The binder covers a patch of strands and neighbouring loops on an SH3b domain-containing protein from Gemmatimonadota. The strands present aromatic and aliphatic side chains alongside polar ones, and the loops add several charges. The binder is a helical miniprotein of 79 residues.

Target sequence: MPGGFRSPGATGGAILAAPDGDTLAVAAPSSEVEVMRREGSWVRVRLEGWMWMPESEGAQADPAEAPTALEPQALQGAPEDHVGRVVAWSLQFISLERAEAVRTDFFEGEPFLLARFGGSDGPFVYVAVPPDRLTEVDGLVPLERIDVTGRIRTGASALTGAPIIDLITLDRSREEE

Starting binder sequence: SHEEVRREFEEVMRKVDEVREENEELVEGDPQIRGAFEFLEKIRRAFYRTSDLGNHYDLLGIARGVFRYAQLLIEERLR

A model of the two together, with the target as the first chain:
Amino acid sequence: MPGGFRSPGATGGAILAAPDGDTLAVAAPSSEVEVMRREGSWVRVRLEGWMWMPESEGAQADPAEAPTALEPQALQGAPEDHVGRVVAWSLQFISLERAEAVRTDFFEGEPFLLARFGGSDGPFVYVAVPPDRLTEVDGLVPLERIDVTGRIRTGASALTGAPIIDLITLDRSREEE
Amino acid sequence: SHEEVRREFEEVMRKVDEVREENEELVEGDPQIRGAFEFLEKIRRAFYRTSDLGNHYDLLGIARGVFRYAQLLIEERLR
């Protein structure tokens, strides 16, 4: 089982960069934090939430990084070594799914595409879709080819071993176009 | 509930086994279809390795998706 969830309580919950370190955030008394581990009186925690971050202030809207030539098979040997790198994959769309509960791979309710890489023998992959971009994908048809760029979340999901990428761009592969 | 998701998953996997047996020659001879059924077996094993309800629901959803995909491939080949 994961380390569990706790509320910070009435005394508040400063989250520090290190024991006795700088304050990173303060969790509200009613929030829930995930306990990652305990070292004496110190608890390493994780807080999940939404932050307002307009595109013009913090991050570029487009992927500036050129895709690397990594394929899903190359990720299996070292699934965490490539986290954050950008890939461009030709996939066959299978279905749009939603994660049921919070887990290490997905947040609760997170939409993702189940797809298959490459040709006849390609591995299955997951493409996490930001919830506000669902209209880009809700019209996809099973077996349709899609060209995706994405950022590697993990080279191997905990459940099935299939890699997960975070969607950056998606184009429908039309033979006539 | 644990009992409902397990029942649903076992029903999906029963149908998977039935379709595989009904199309044995095609499944063995087509690498794409064979790979889909191999992934379904991986999902089956993963289901019984975990007792987490959320993982069970996620595996059920993924199994349904892969099974539908396999059925569509078979239908395409038989056309």

All structures and binding changes here are a computational model's predictions, and none has been observed experimentally. Each design is made from the incumbent, the best design so far, and compared with it. Substitutions are always in the binder, and the residues they contact are the target's.

## Design 1

Problem. F39, on binder helix 2, rests against target F124 and T160. Y69, on helix 3, hydrogen-bonds to Q92 and R116 and lies against I94, R116, F124 and L143. What does F39Y/Y69H do?

Solution. It is predicted to weaken binding greatly. Y39 gains hydrogen bonds to target Y126 and T160, but H69 loses Q92 and L143, and the binder's Q32 also loses its bond to Q92. The smaller ring probably fills its site less well, though either substitution could be responsible.

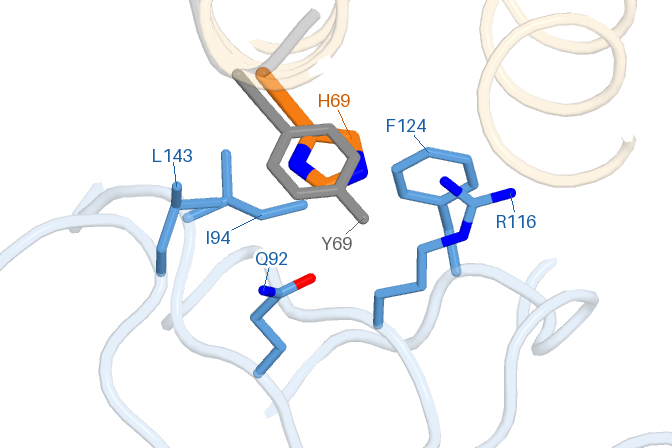
Y69H beside target Q92, I94, R116, F124 and L143, with the old side chain gray, the new one orange and target residues blue. Throughout, dashed lines are the polar contacts of just the one model drawn; the text counts only contacts that most of the models share.

## Design 2

Problem. Binder K42 grazes target T160, G61 grazes E97, and V66 sits against F124. How does K42E/G61M/V66A fare?

Solution. Predicted affinity falls sharply, and the binder can no longer be placed reliably. Methionine may crowd a space that suited glycine, while alanine offers the target's F124 less nonpolar surface.

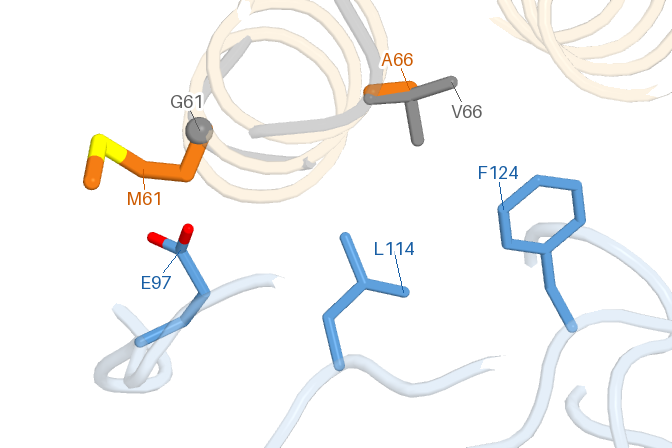
V66A and G61M, laid onto the earlier pose, near target E97, L114 and F124.

## Design 3

Problem. Target L159 is touched lightly by binder R49 and firmly by L59, while binder L72 meets P142. What follows from R49K/L59V/L72D?

Solution. The result is a large predicted loss. V59 only brushes L159, and K49 and D72 make no lasting contact. Shortening one leucine and replacing another with a charge probably weakens two hydrophobic contacts at once.

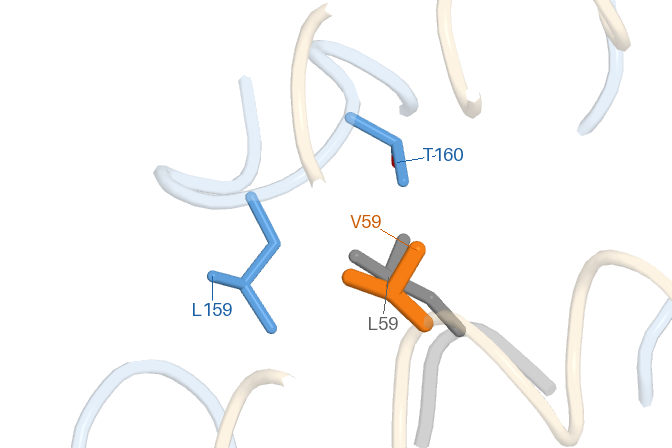
L59V beside target L159 and T160.

## Design 4

Problem. V19, on binder helix 1, has no regular target partner, and E76, on helix 3, skims L143. What is expected of V19E/E76R?

Solution. The pair is predicted to be tolerated, with essentially no change, and the incumbent stays. E19 remains unengaged and R76 just reaches target Q92, so both seem peripheral. Binder L72 loses its contact with P142 at no evident cost.

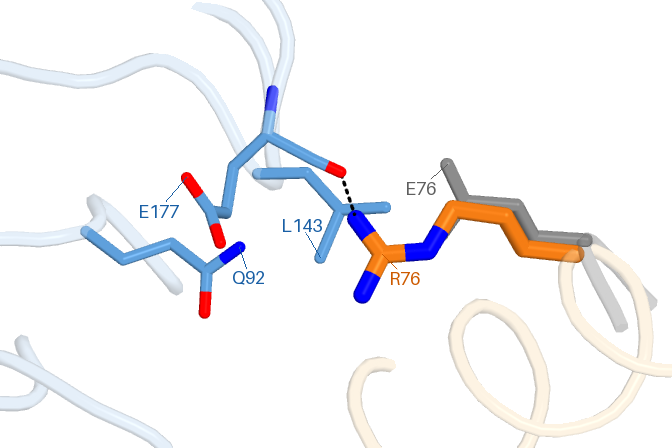
E76R near target Q92, L143 and E177.

## Design 5

Problem. Binder R49 brushes target L159, and Y69 engages Q92, I94, R116, F124 and L143. What happens with R49Q/Y69G?

Solution. Predicted binding is much weaker, and the modelled arrangement is uncertain. Glycine removes both ring and hydroxyl and tends to destabilize helices, making Y69G the likelier cause.

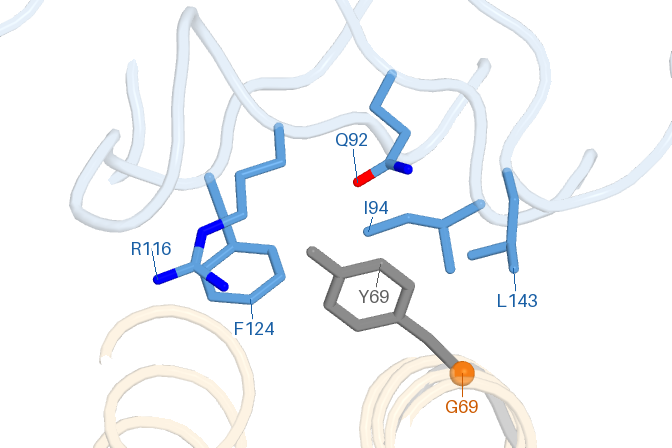
Y69G, laid onto the earlier pose, with target Q92, I94, R116, F124 and L143.

## Design 6

Problem. Binder D58 lies against target A99, forms a salt bridge with R103 and hydrogen-bonds to the E100 backbone. R68 grazes P142, and L73 contacts L143. How does D58N/R68S/L73F compare?

Solution. It is predicted to be highly damaging. N58 keeps the backbone bond but loses the salt bridge, S68 disengages, and F73 still meets L143. Binder L72 slips off P142. These contacts do not single out a cause.

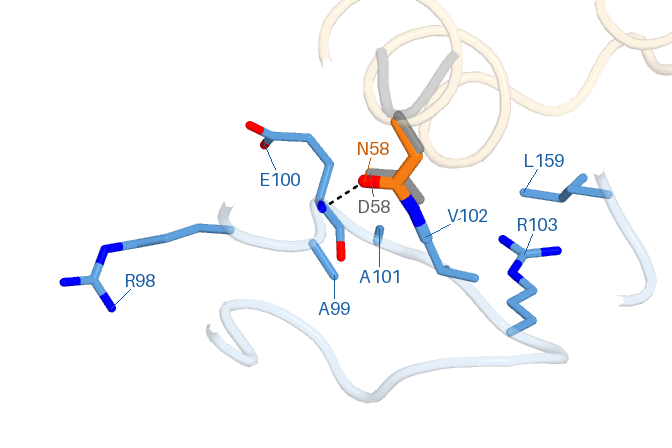
D58N beside target A99, E100, V102 and R103.

## Design 7

Problem. Binder K42 and R68 lightly touch target T160 and P142, respectively, and the Y69 hydroxyl bonds to Q92 and R116. What does K42R/R68A/Y69F do?

Solution. Predicted affinity falls steeply. F69 retains the ring's contacts but neither hydrogen bond, R42 still skims T160, and A68 loses touch. The tyrosine hydroxyl probably matters, although R68A may contribute.

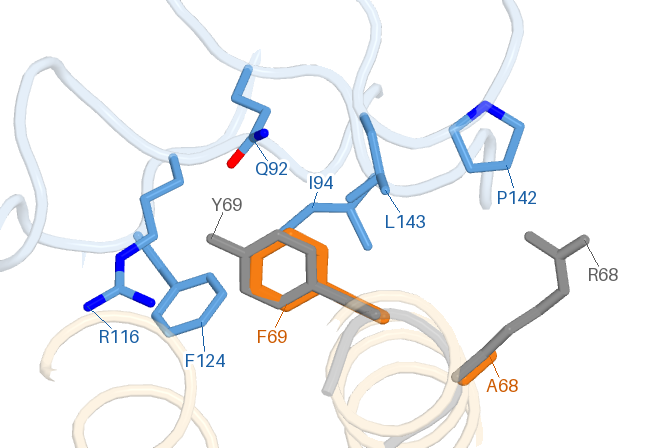
Y69F and R68A near target Q92, R116, F124 and P142.

## Design 8

Problem. On binder helix 3, L59 leans on target L159 and L72 on P142. What comes of L59M/L72N?

Solution. A large loss is predicted, with no dependable model of the complex. Methionine is more flexible than leucine and asparagine much more polar, so either might fit its nonpolar partner poorly.

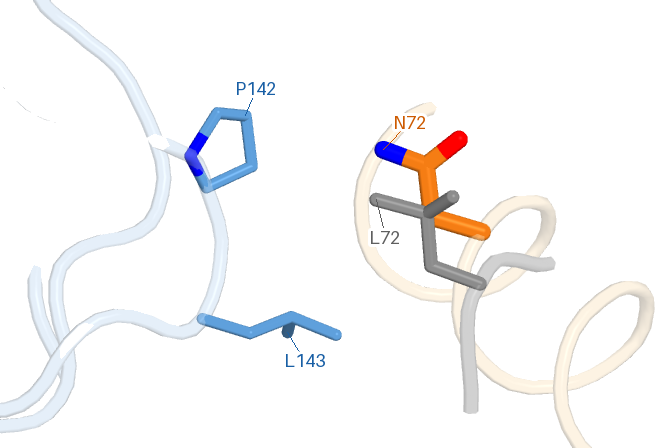
L72N beside target P142 and L143.

## Design 9

Problem. On binder helix 2, G35 just reaches target R116 and F124, and F39 contacts F124 and T160. How does G35K/F39M fare?

Solution. It is predicted to weaken binding severely, and the binder's position becomes doubtful. Lysine would bring bulk and positive charge close to the target's R116, while methionine gives up an aromatic contact with F124.

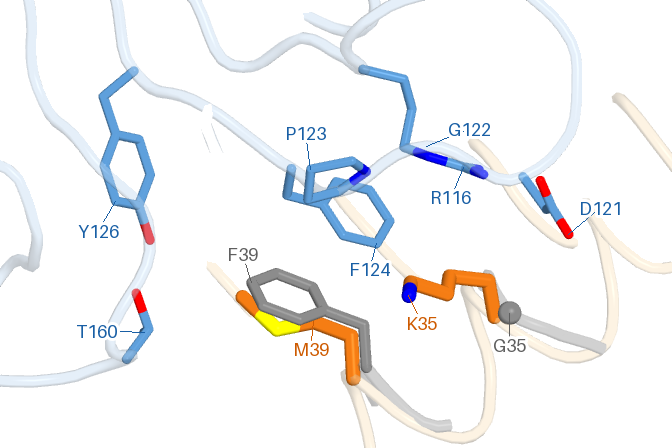
F39M and G35K near target R116, F124, Y126 and T160.

## Design 10

Problem. Binder A36 skims target R116 and F124, and R68 skims P142. What is the effect of A36Q/R68V?

Solution. Predicted binding is far weaker, and no trustworthy arrangement emerges. The light original contacts explain little. Glutamine may lack room at position 36, and β-branched valine is less suited to a helix than arginine.

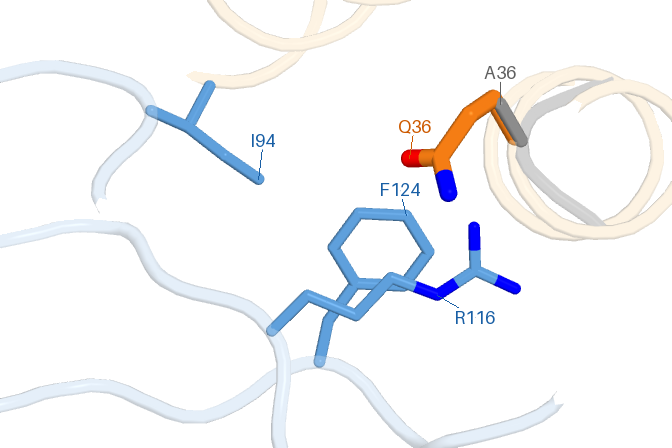
A36Q, laid onto the earlier pose, near target I94, R116 and F124.

## Design 11

Problem. Binder G54 brushes target E100 and A101, while D58 engages A99, R103 and the E100 backbone. What follows from G54N/D58N?

Solution. Predicted affinity falls a long way. N54 settles against A101, and N58 holds E100 but loses A99 and R103. Both designs containing N58 do poorly, so asparagine may suit this loop badly, but it is never tested alone.

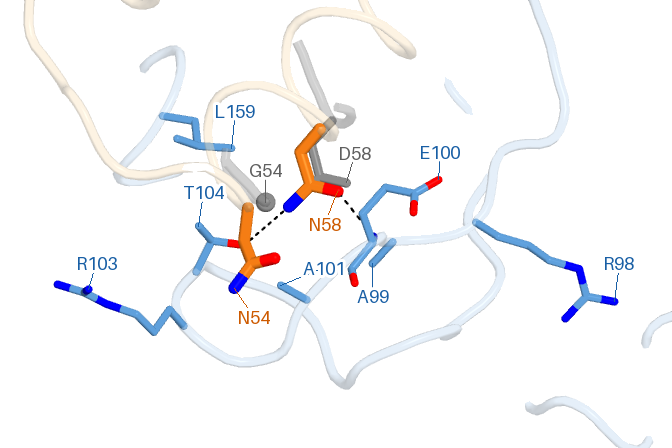
D58N and G54N beside target A99, E100, A101 and R103.

## Design 12

Problem. Binder L59 meets target L159, and L73 meets L143. What happens with L59I/L73K?

Solution. The pair is predicted to be very damaging, leaving the binding geometry unresolved. Isoleucine branches closer to the backbone than leucine, which may spoil the fit, and lysine puts a charge beside a nonpolar partner.

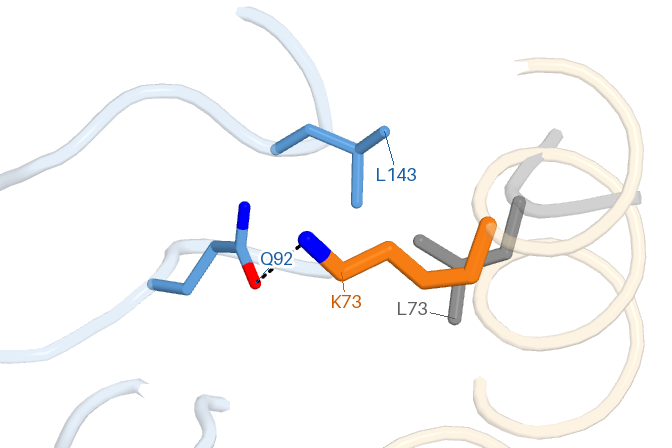
L73K near target Q92 and L143.

## Design 13

Problem. Binder D58 contacts target A99, pairs with R103 and bonds to the E100 backbone. F67 has no regular target partner. What does D58S/F67L do?

Solution. It is predicted to strengthen binding, and becomes the incumbent. S58 keeps only the backbone hydrogen bond, and L67 stays unengaged. The salt bridge is thus dispensable here, and its loss is a doubtful explanation for designs 6 and 11. The contacts do not account for the gain: serine may sit more easily near acidic E100, or L67 may help within the binder.

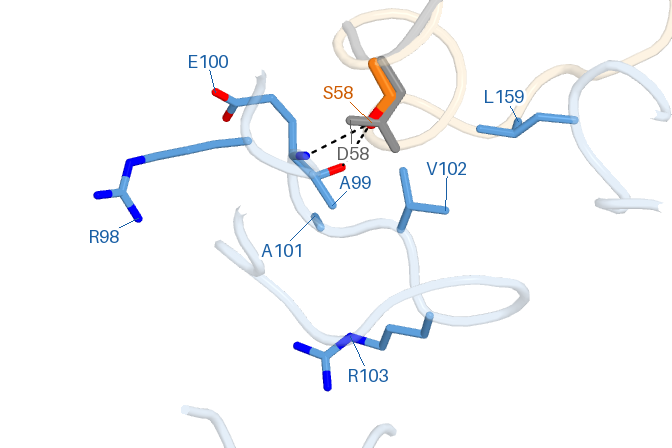
D58S beside target A99, E100 and R103.

## Design 14

Problem. In the incumbent carrying D58S/F67L, F39 rests against target F124 and T160, and L59 against L159. How does F39L/L59R compare?

Solution. It brings a large predicted loss. L39 keeps both partners, and R59 contacts L159 and hydrogen-bonds to the A158 and L159 backbone. Binder P31 gains target S120, while N55 loses L159. The new bonds may not repay the cost of partly burying a charge, and leucine may cover F124 less well than a ring.

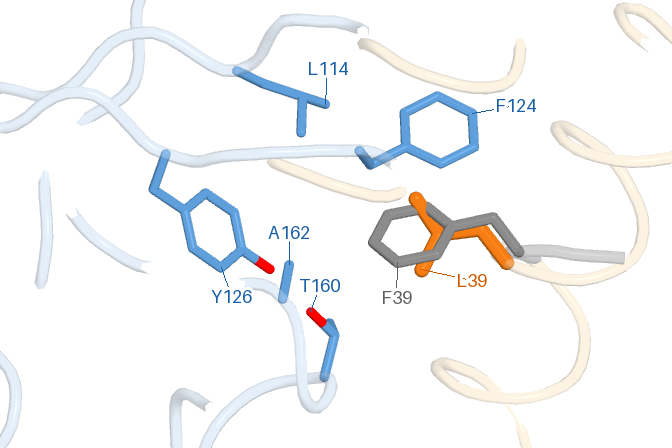
F39L near target L114, F124, Y126 and T160.

## Design 15

Problem. On binder helix 3, N55 contacts target L159 and Y57 contacts E100. What is expected of N55A/Y57R?

Solution. Predicted affinity rises, and this design takes over as incumbent. A55 only grazes V102 and L159, R57 lies against E100, and binder S58 now reaches L159. Arginine plausibly complements the glutamate's charge, although no salt bridge is modelled, and alanine favors the helix. Their shares cannot be separated.

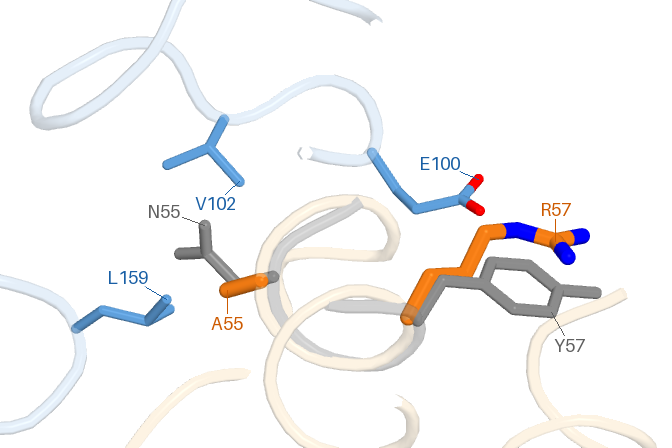
N55A and Y57R with target E100, V102 and L159.

## Design 16

Problem. Binder Q32, on helix 2, hydrogen-bonds to target Q92 and the S120 backbone, lies against S120, and has a backbone hydrogen bond with R116. V66 contacts F124. What comes of Q32E/V66A?

Solution. Predicted binding is weaker, so the incumbent stands. E32 keeps the R116 bond and touches S120 but loses the other hydrogen bonds. A66 leaves F124 and merely brushes I94 and L114, while binder F39 trades T160 for L114. As in design 2, alanine may be too small, and glutamate lacks glutamine's side-chain hydrogen-bond donor.

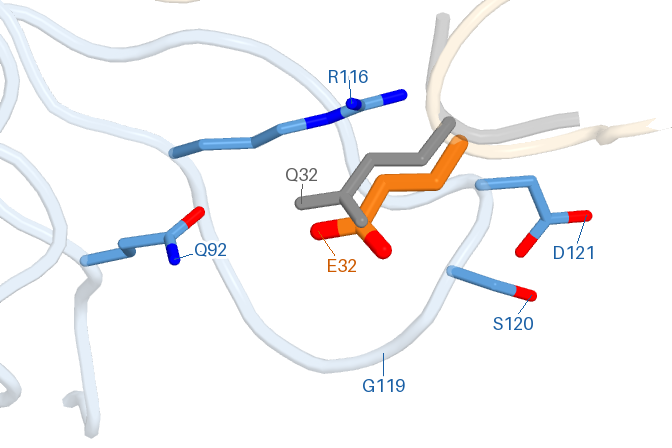
Q32E near target Q92, R116 and S120.

## Design 17

Problem. Binder Q32 engages target Q92, R116 and S120. K42 and the loop residue T50 have no consistent contacts in the incumbent. How does Q32W/K42Q/T50E fare?

Solution. It is predicted to be advantageous, and becomes the incumbent. W32 keeps the backbone bond with R116 and lies across R116, G118 and G122. E50 forms a salt bridge with R103 and contacts L159, while Q42 grazes T160. Binder A55 closes on L159, and S58 exchanges its hydrogen bond and L159 contact for packing against E100.

The broad tryptophan ring may suit the exposed glycine backbone, more than replacing glutamine's hydrogen bonds, and E50 gives R103 an acidic partner again. Either could drive the gain.

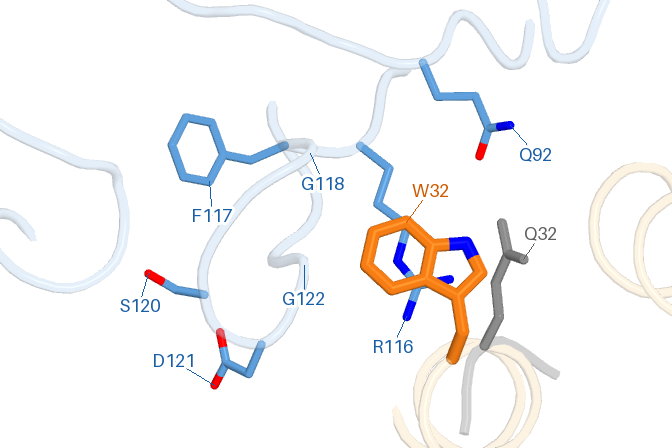
Q32W with target Q92, R116, G118, S120 and G122.

## What the target wants

Design 17 is the best overall. It carries Q32W/K42Q/T50E/N55A/Y57R/D58S/F67L, has a confidently modelled interface, and is predicted to bind far more strongly than the starting design.

Final binder sequence: SHEEVRREFEEVMRKVDEVREENEELVEGDPWIRGAFEFLEQIRRAFYRESDLGAHRSLLGIARGVLRYAQLLIEERLR

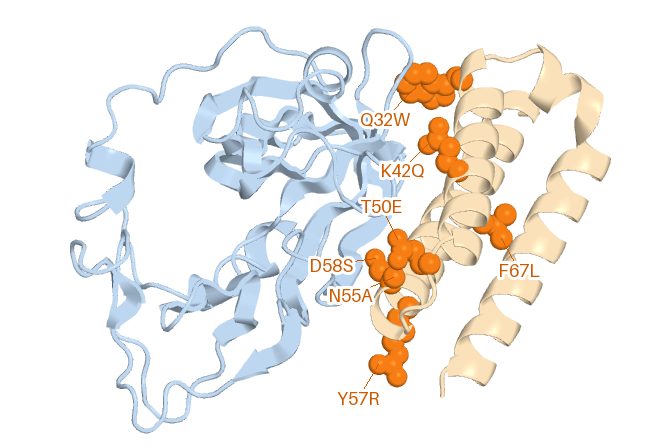
The final complex, with the target pale blue, the binder pale orange and side chains that differ from the start as orange spheres.

The predictions favor keeping the binder's hydrophobic centre: F39 and V66 against target F124, I62 against Y126, L59 against L159, and L72 against P142 and L143. Position 69 appears to need tyrosine, with its ring on I94, F124 and L143 and its hydroxyl bonded to Q92 and R116.

At the target's loops, they favor a broad aromatic at binder position 32, an acid at 50 facing R103, small residues at 55 and 58, and a positive side chain at 57 beside E100.

They disfavor replacing binder F39, L59 or Y69, even conservatively, shrinking V66, enlarging G35, A36 or G61, and putting polar side chains at 72 or 73. Every design changes several residues together, so each of these preferences remains an inference.